Interviewer: What chemical problem does this site on the DUF1934 domain-containing protein from Globicatella pose?

Designer: Its surface is mostly beta strands, with aromatic and aliphatic side chains set among charged ones. A binder has to cover the greasy parts while leaving polar groups a partner or access to water. The structures and binding effects described here are computed estimates, which only experiments could confirm.

Interviewer: The target sequence is: MKRESVTVKVTQKILDSTTKRIEKWRHQTQGEYYQLNSFEKITYEDQQGQMVHVKWFPNNGNLEISYGSTRLLFNKEEPTQLAYSTTQGLMVFDVLTHRISIANNKISVDYQLLNENKPIGDYDFRLIYHQ

The starting design, an 88-residue minibinder, is: MSYEDLSPREKAFVEAFDNGEDEGSQQGADGVDSGPFSWLPMMLPILVKASKRKIREIEAGGANSKEDKERIKRLKIVIKEHEIALAQ

Predicted complex (target, then binder):
């Protein structure tokens, strides 16, 4: 296992399916990079102090973003699901991955969320890290 | 890997980020919605939107059954709880 402290720069965009408005966020923090046998990972704290794990798997090109009990699995070949637990039951979202780009130090994913086959929004996530 | 070792495309991303711009964006990245980004709060608006849409669909169908009315009640609870969390 290889571990390094890195600067992490993240942007996220949301396109609302109804209004067509674009909302943008960006965040810079210090994080940790890990190189393990079957995957690489970045961890960082978001602006609310929540630990975020970004994992990517070189053998299949899949990407996973997780925080707390939430896991967003991205797969170019087929839809995945996000199950969110509420006090009134489980809400399920389909995750349609349009593109995953994993390069040297930049991770990108474009995806869509749907609930009961109706669009919620389109999203992109971009992360770059460096020492 | 240090900044100097990044590819030209990666350096372009960093430069745009540092200037408050998005790659290919026509407006400033954070100026409109500068609230803190967090993965947990991102789900709150999504849950509210999905729940409100479902209520509208049930009401458009008439909302006549006991099951429909109970479902609307539960969805309103989800909306209320998540709107309170968003206000924090």
């Amino acid at each position: 296992m290889k571990r390094e402290s890195v600067t992490v720069k993240v942007t996220q965009k949301i396109l609302d399916s109804t209004t067509k408005r674009i909302e943008k966020w960006r965040h810079q923090t210090q994080g940790e990079y890990y190189q393990l046998n079957s995957f690489e990972k970045i961890t960082y704290e978001d602006q609310q102090g929540q630990m975020v794990h970004v994992k990517w798997f070189p053998n299949n090109g899949n990407l996973e973003i997780s925080y707390g009990s939430t896991r967003l699995l991205f797969n170019k070949e087929e839809p995945t699901q996000l199950a969110y637990s509420t006090t009134q039951g489980l809400m399920v979202f389909d995750v349609l991955t349009h593109r995953i780009s994993i390069a040297n130090n930049k991770i990108s994913v474009d995806y869509q969320l749907l609930n009961e086959n109706k669009p919620i929004g389109d999203y992109d996530f971009r992360l770059i890290y460096h020492q | 890997m240090s900044y100097e070792d990044l590819s030209p495309r990666e350096k372009a991303f960093v430069e745009a980020f540092d200037n408050g711009e998005d790659e290919g964006s026509q407006q400033g990245a954070d100026g409109v919605d500068s609230g803190p980004f967090s993965w947990l709060p991102m789900m709150l608006p999504i849950l509210v939107k999905a729940s409100k849409r479902k209520i509208r669909e049930i009401e458009a169908g008439g909302a006549n059954s006991k099951e429909d009315k109970e479902r609307i009640k539960r969805l309103k609870i989800v909306i209320k709880e998540h709107e309170i969390a968003l206000a924090q």

What happens with S51V, in binder helix 3, where the serine only grazes target M91?

Designer: It is disfavored by the calculation relative to the baseline, meaning the best design so far. The variant has no reliable placement on the target, so its contacts offer no explanation.

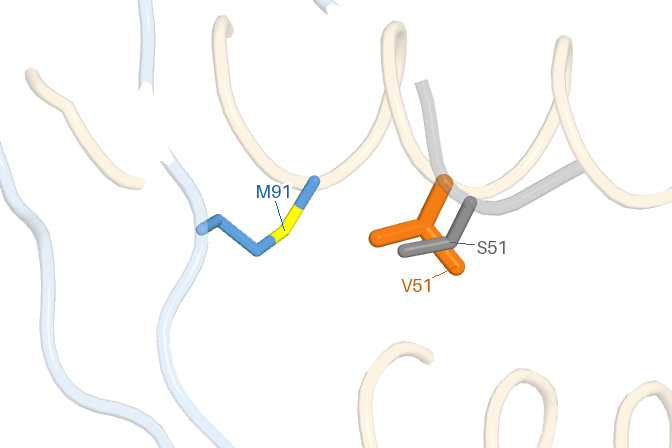
S51V beside target M91, with the old side chain gray, the new one orange and target residues blue. In every panel, a dashed line is a polar contact in that particular model; the description keeps to bonds found in a majority of the models.

Interviewer: In helix 4, E81 rests against target T87 and hydrogen-bonds to it. What about E81N?

Designer: That is predicted to be deleterious, and the bound arrangement becomes uncertain. Asparagine may be too short to reach T87, or the charge may matter.

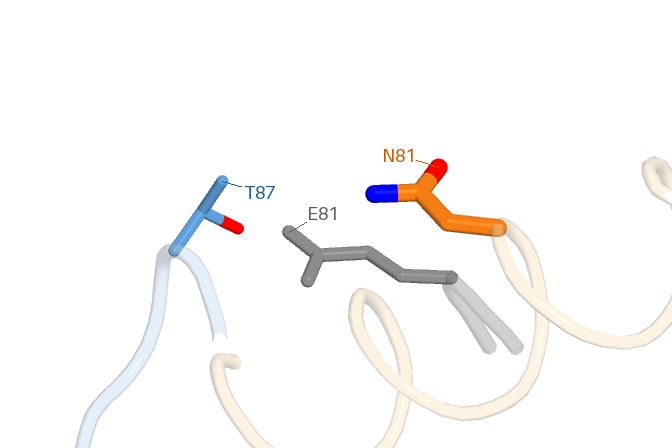
E81N with target T87.

Interviewer: And A50V, where the helix 3 alanine lies against target F93 and N115?

Designer: It is predicted to be neutral, so alanine stays. Valine touches target M91, N115 and I120. Binder R53 gains a hydrogen bond to target N115, while binder D22 loses its salt bridge to target K13. Such gains and losses may cancel.

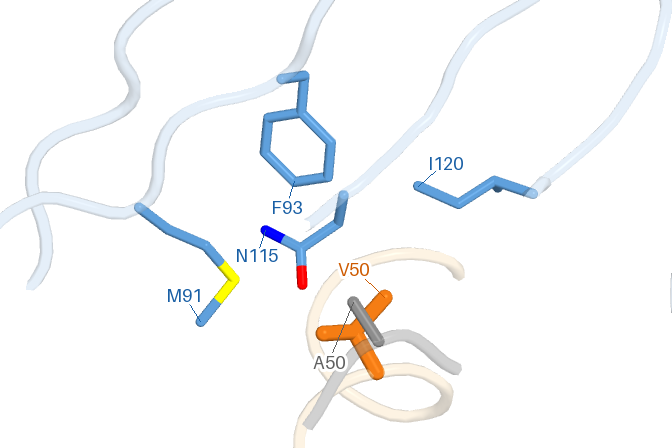
A50V among target M91, F93, N115 and I120.

Interviewer: D30K reverses the charge of a loop residue with no lasting target contact. Does that matter?

Designer: By the model, the variant is about as likely to bind, and the baseline stands. Lysine finds no steady partner either, which probably explains the tolerance.

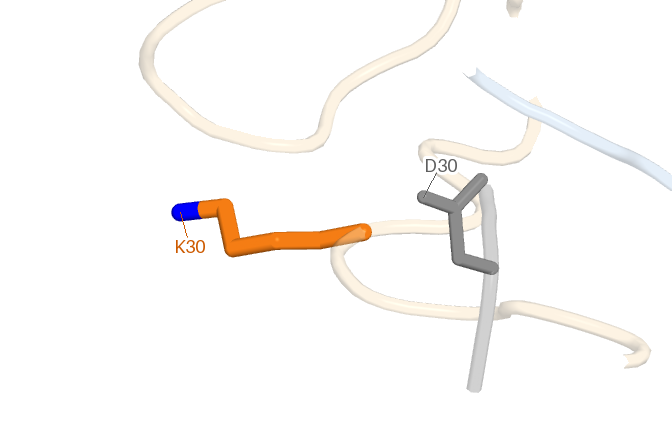
D30K, with the old binder laid onto the new pose and no target residue near enough to draw.

Interviewer: What about F37S with A50W? The loop's F37 contacts target Q12 and W25 and bonds through its backbone to target Q47; A50 meets target F93 and N115.

Designer: The calculation disfavors the pair and yields no dependable complex. Serine may give up useful aromatic packing, or tryptophan may crowd the site, but the effects cannot be separated.

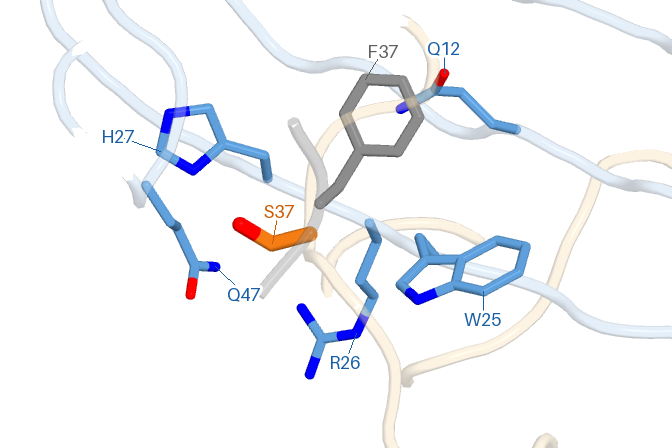
F37S with target Q12, W25, R26, H27 and Q47.

Interviewer: K49 in helix 3 forms a salt bridge with target D16 and a hydrogen bond to the backbone of target I120. How does K49V fare?

Designer: It is less likely to bind, by the model, and its position on the target is unresolved. Valine's side chain can make neither polar interaction, a plausible cause.

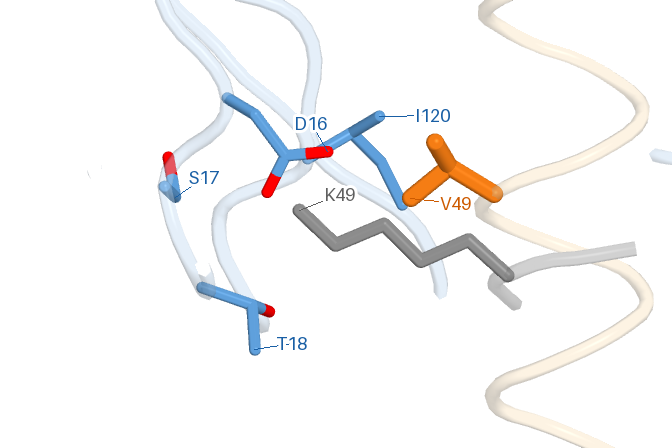
K49V near target D16, S17, T18 and I120.

Interviewer: L47V shortens a helix 3 side chain that touches target Y84, M91 and F93. What follows?

Designer: It is strongly favored by the calculation and becomes the baseline. Valine still meets target Y84 and F93, and binder H82 now packs against that tyrosine and hydrogen-bonds to it. The smaller hydrophobic residue may let helices 3 and 4 settle better around this patch.

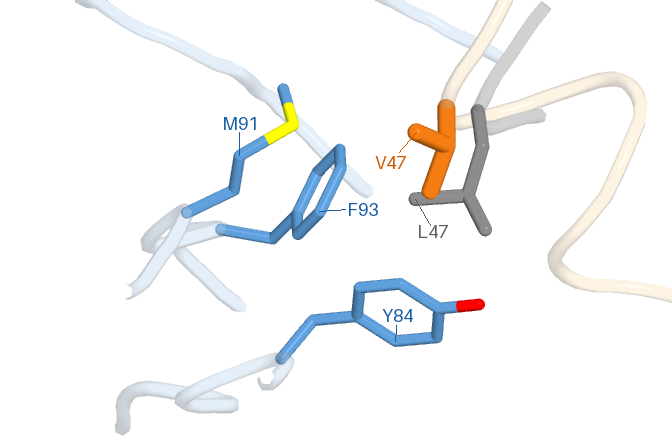
L47V against target Y84, M91 and F93.

Interviewer: Then what does H82W do to that helix 4 contact with target Y84?

Designer: It is predicted to be strongly deleterious. Tryptophan still lies against the tyrosine, but the hydrogen bond is gone. This suggests that histidine's compact shape and nitrogen placement matter more than extra ring surface.

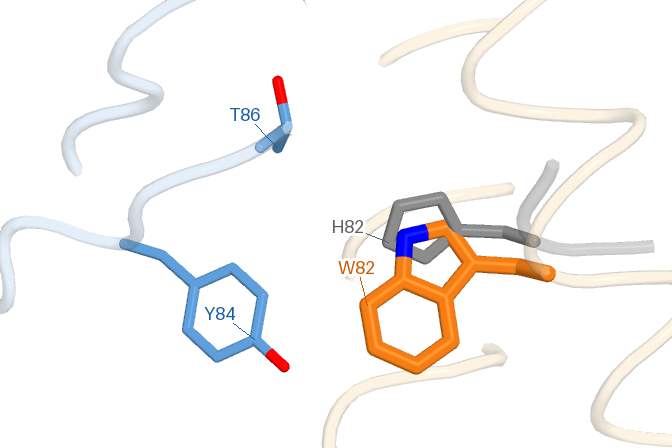
H82W with target Y84 and T86.

Interviewer: Consider F13A with I46H. In helix 1, F13 contacts target K106, R126 and I128; in helix 3, I46 contacts target F93, I120 and Y123.

Designer: The model makes this variant far less likely to bind. Alanine only brushes target I128. Histidine touches target L113, I120 and Y123 and hydrogen-bonds to that tyrosine, but leaves target F93. Lost hydrophobic packing at either position could be responsible.

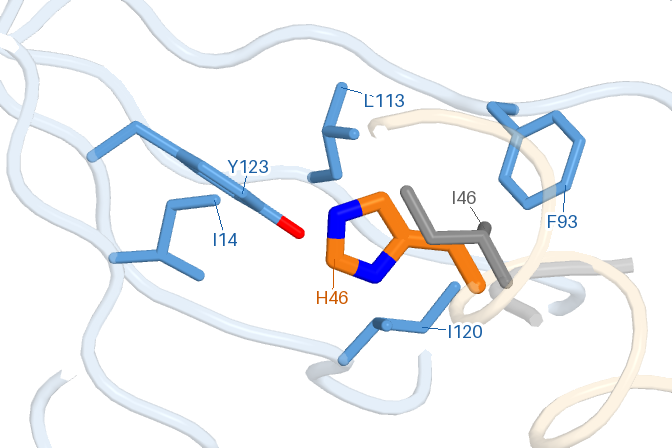
I46H among target I14, F93, L113, I120 and Y123.

Interviewer: How about A29I with V47K? The loop's A29 skims target K24, while V47 sits on target Y84 and F93.

Designer: Together they are strongly disfavored by the calculation, with no trustworthy bound structure. Placing a charge in a hydrophobic patch probably costs lysine its contact with water, although A29I could contribute too.

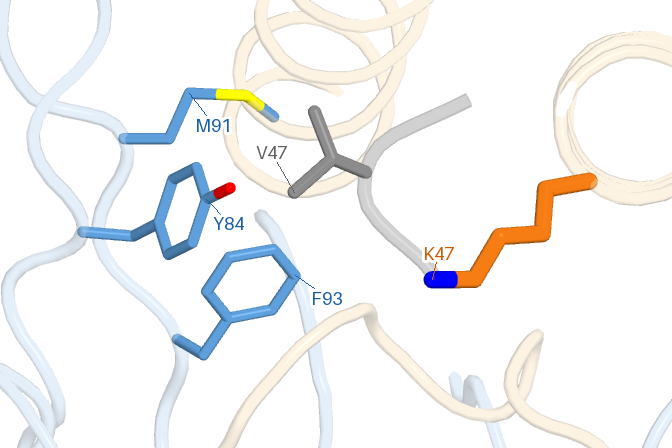
V47K, with the variant laid onto the earlier design's pose beside target Y84, M91 and F93.

Interviewer: G31, in the binder's strand, makes only glancing contact with target I22 and K24. What does G31V do?

Designer: It is predicted to be beneficial and joins L47V in the baseline. Valine packs against both residues, while the backbones of binder D30 and E21 gain hydrogen bonds to target I22 and K24, respectively. Beta-branched residues suit strands, so valine may steady the pairing with the target's strand as well as add packing.

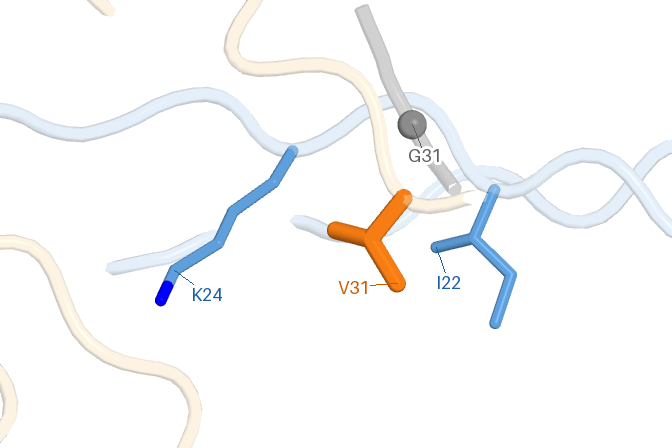
G31V beside target I22 and K24.

Interviewer: In the same strand, D33 forms a salt bridge with target R26. What about D33E?

Designer: The calculation disfavors it. Glutamate pairs with target K24 instead, and binder G35 and F37 lose their backbone hydrogen bonds to target R26. The charge is unchanged, but the extra length seems to disturb the neighboring backbone pairing.

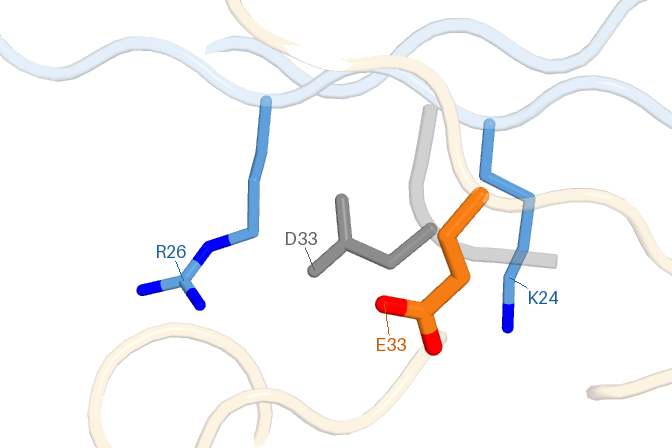
D33E with target K24 and R26.

Interviewer: And P36H with R53E? The loop's P36 touches target Q47. R53, in helix 3, leans on target K118 and hydrogen-bonds to the target backbone at N115, K118 and P119.

Designer: This pair is predicted to be deleterious. Histidine keeps the Q47 contact, and glutamate forms a salt bridge with target K118. Glutamate cannot donate arginine's hydrogen bonds, which may be the cost, though replacing the rigid proline could also matter.

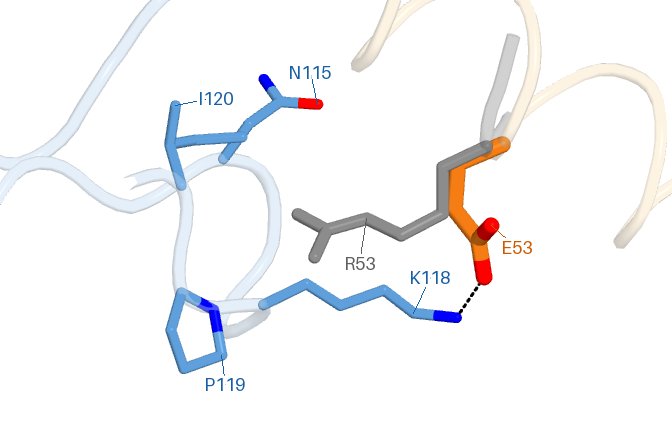
R53E near target N115, K118, P119 and I120.

Interviewer: What about E10Q with L44Y? E10, in helix 1, contacts target N105 and I128 and hydrogen-bonds to the former's backbone. L44, in helix 3, scarcely reaches target Y84.

Designer: The variant is more likely to bind, by the model, and both mutations enter the baseline. Glutamine has no steady target contact, and the new tyrosine still only grazes target Y84. Elsewhere, binder F13 gains target I22 and binder F17 gains target K13 and D124, while the binder's N-terminus loses contacts. Helix 1 may be finding a better seat, but neither mutation can be credited alone.

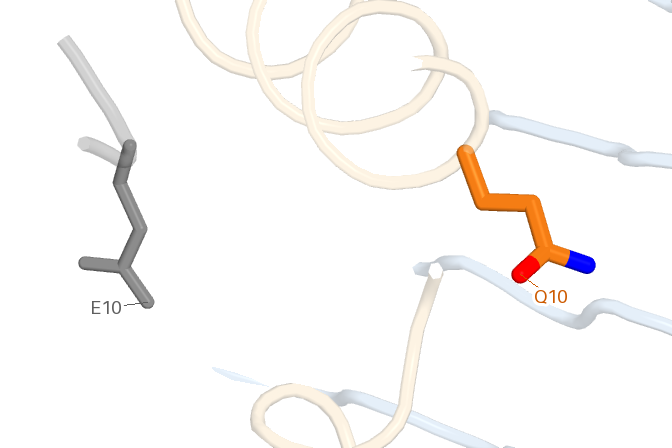
E10Q, with the old binder laid onto the new pose and no target residue near enough to draw.

Interviewer: F13 now lies against target K13, I22 and D124, and K49 bonds to the backbone of target I120. How does F13E with K49S compare?

Designer: It is disfavored by the calculation. The pose shifts, glutamate pairs with target K106, and serine has no lasting partner. Binder F17 also loses target K13, D124 and R126. Either the disrupted aromatic packing or the missing lysine bond could account for it.

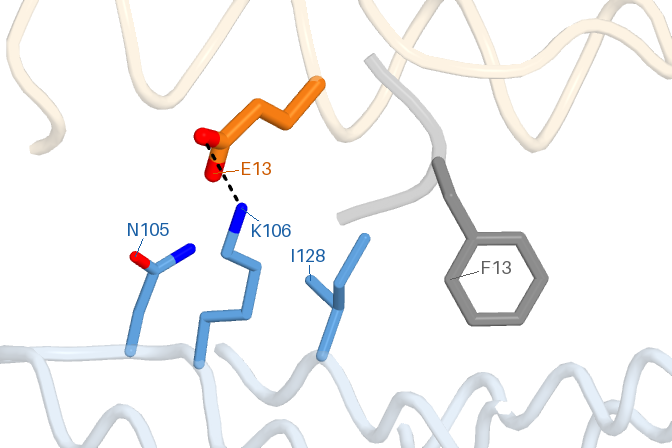
F13E, with the old binder laid onto the new pose near target N105, K106 and I128.

Interviewer: What if K49H alone replaces that lysine and its bond to target I120?

Designer: That is predicted to be strongly deleterious. Histidine touches I120 without bonding to its backbone. Together with K49V, this suggests that the position needs lysine's long reach and charged, hydrogen-donating tip.

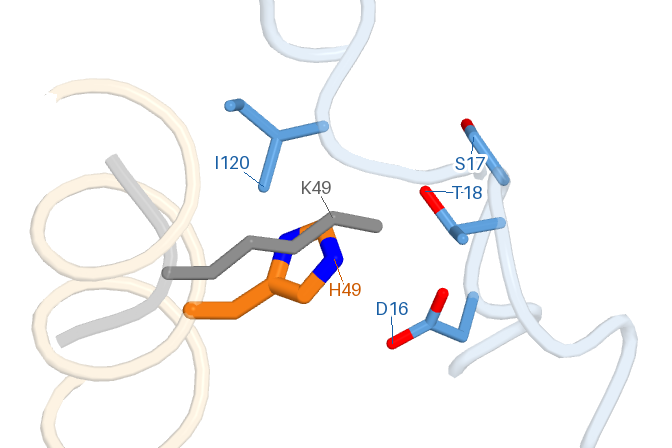
K49H near target D16, S17, T18 and I120.

Interviewer: The binder's loop residue D22 now just brushes target K24 and R26. What does D22K do?

Designer: It is predicted to be neutral and is not carried forward. Lysine makes no persistent contact, and the aspartate apparently contributes little in this baseline.

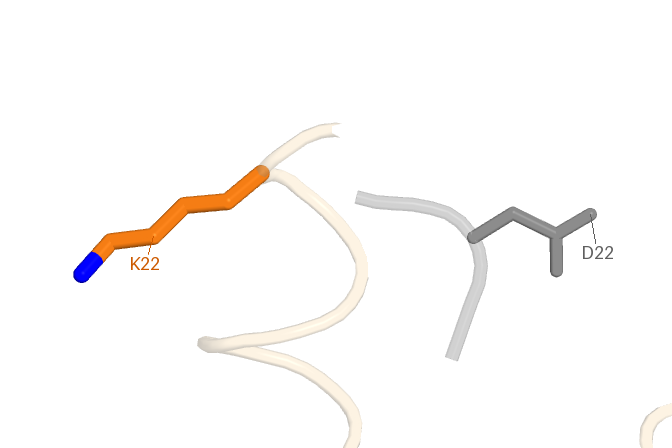
D22K, with the old binder laid onto the new pose and no target residue near enough to draw.

Interviewer: And D22S at that same position, combined with E23S, where the helix 2 glutamate lightly touches target K24?

Designer: The calculation neither favors nor disfavors the pair, so the baseline stays. Neither serine holds a target contact. Binder F13 and F17 lose some packing, and the contacts do not explain why that is tolerated.

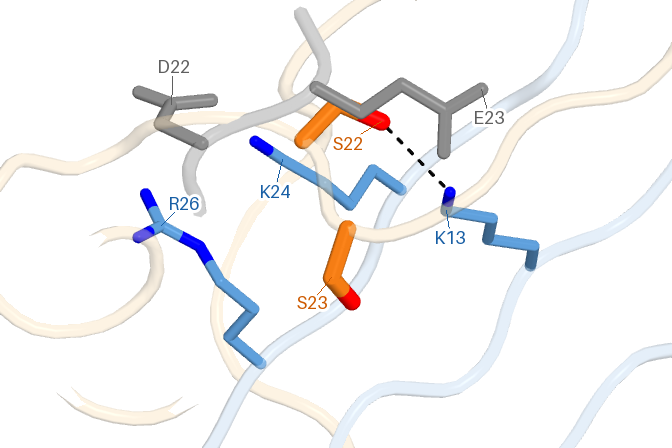
D22S and E23S with target K13, K24 and R26.

Interviewer: Which design comes out best overall?

Designer: The one carrying E10Q, G31V, L44Y and L47V, which the model rates far more likely to bind than the start: MSYEDLSPRQKAFVEAFDNGEDEGSQQGADVVDSGPFSWLPMMYPIVVKASKRKIREIEAGGANSKEDKERIKRLKIVIKEHEIALAQ

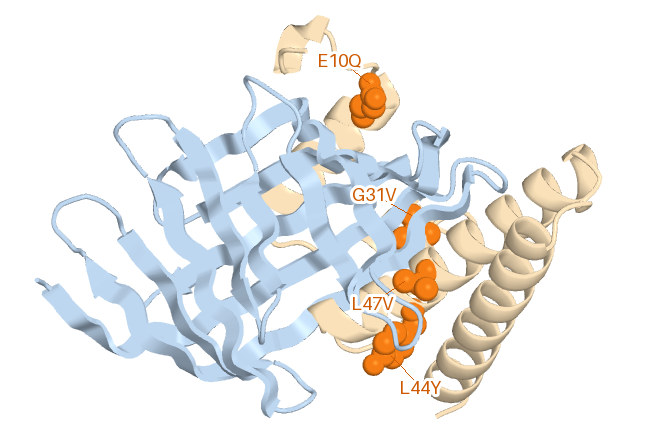
The whole final complex, with the target pale blue, the binder pale orange and side chains that differ from the start as orange spheres.

Interviewer: So what does this target want from a binder?

Designer: The predictions favor a closely fitted hydrophobic face on helix 3. Binder W39 sits among target V52, I65, Y67, L72, Y111 and F125, although no variant probes it. Binder M43, I46, V47 and A50 cover the patch around target Y84 and F93. Valine is much preferred to leucine at 47, while alanine and valine both suit 50.

Around that face, they favor polar side chains with the right reach: binder K49 and R53 bonding to the target backbone, E81 to target T87, and H82 to target Y84. The binder's strand and adjoining loops pair with the target from I22 to R26, preferably with valine at 31 and aspartate at 33. Binder F13, F17 and F37 add aromatic packing, though no variant isolates their contributions.

The changes to avoid, by the model, are replacing K49, shortening E81 to asparagine, enlarging H82 to tryptophan, lengthening D33 and putting valine at 51. Paired mutations also caution, less directly, against polar or charged residues at 46 and 47 and great bulk at 50. Charge reversal appears tolerated at binder positions 22 and 30, where the side chains have little hold on the target.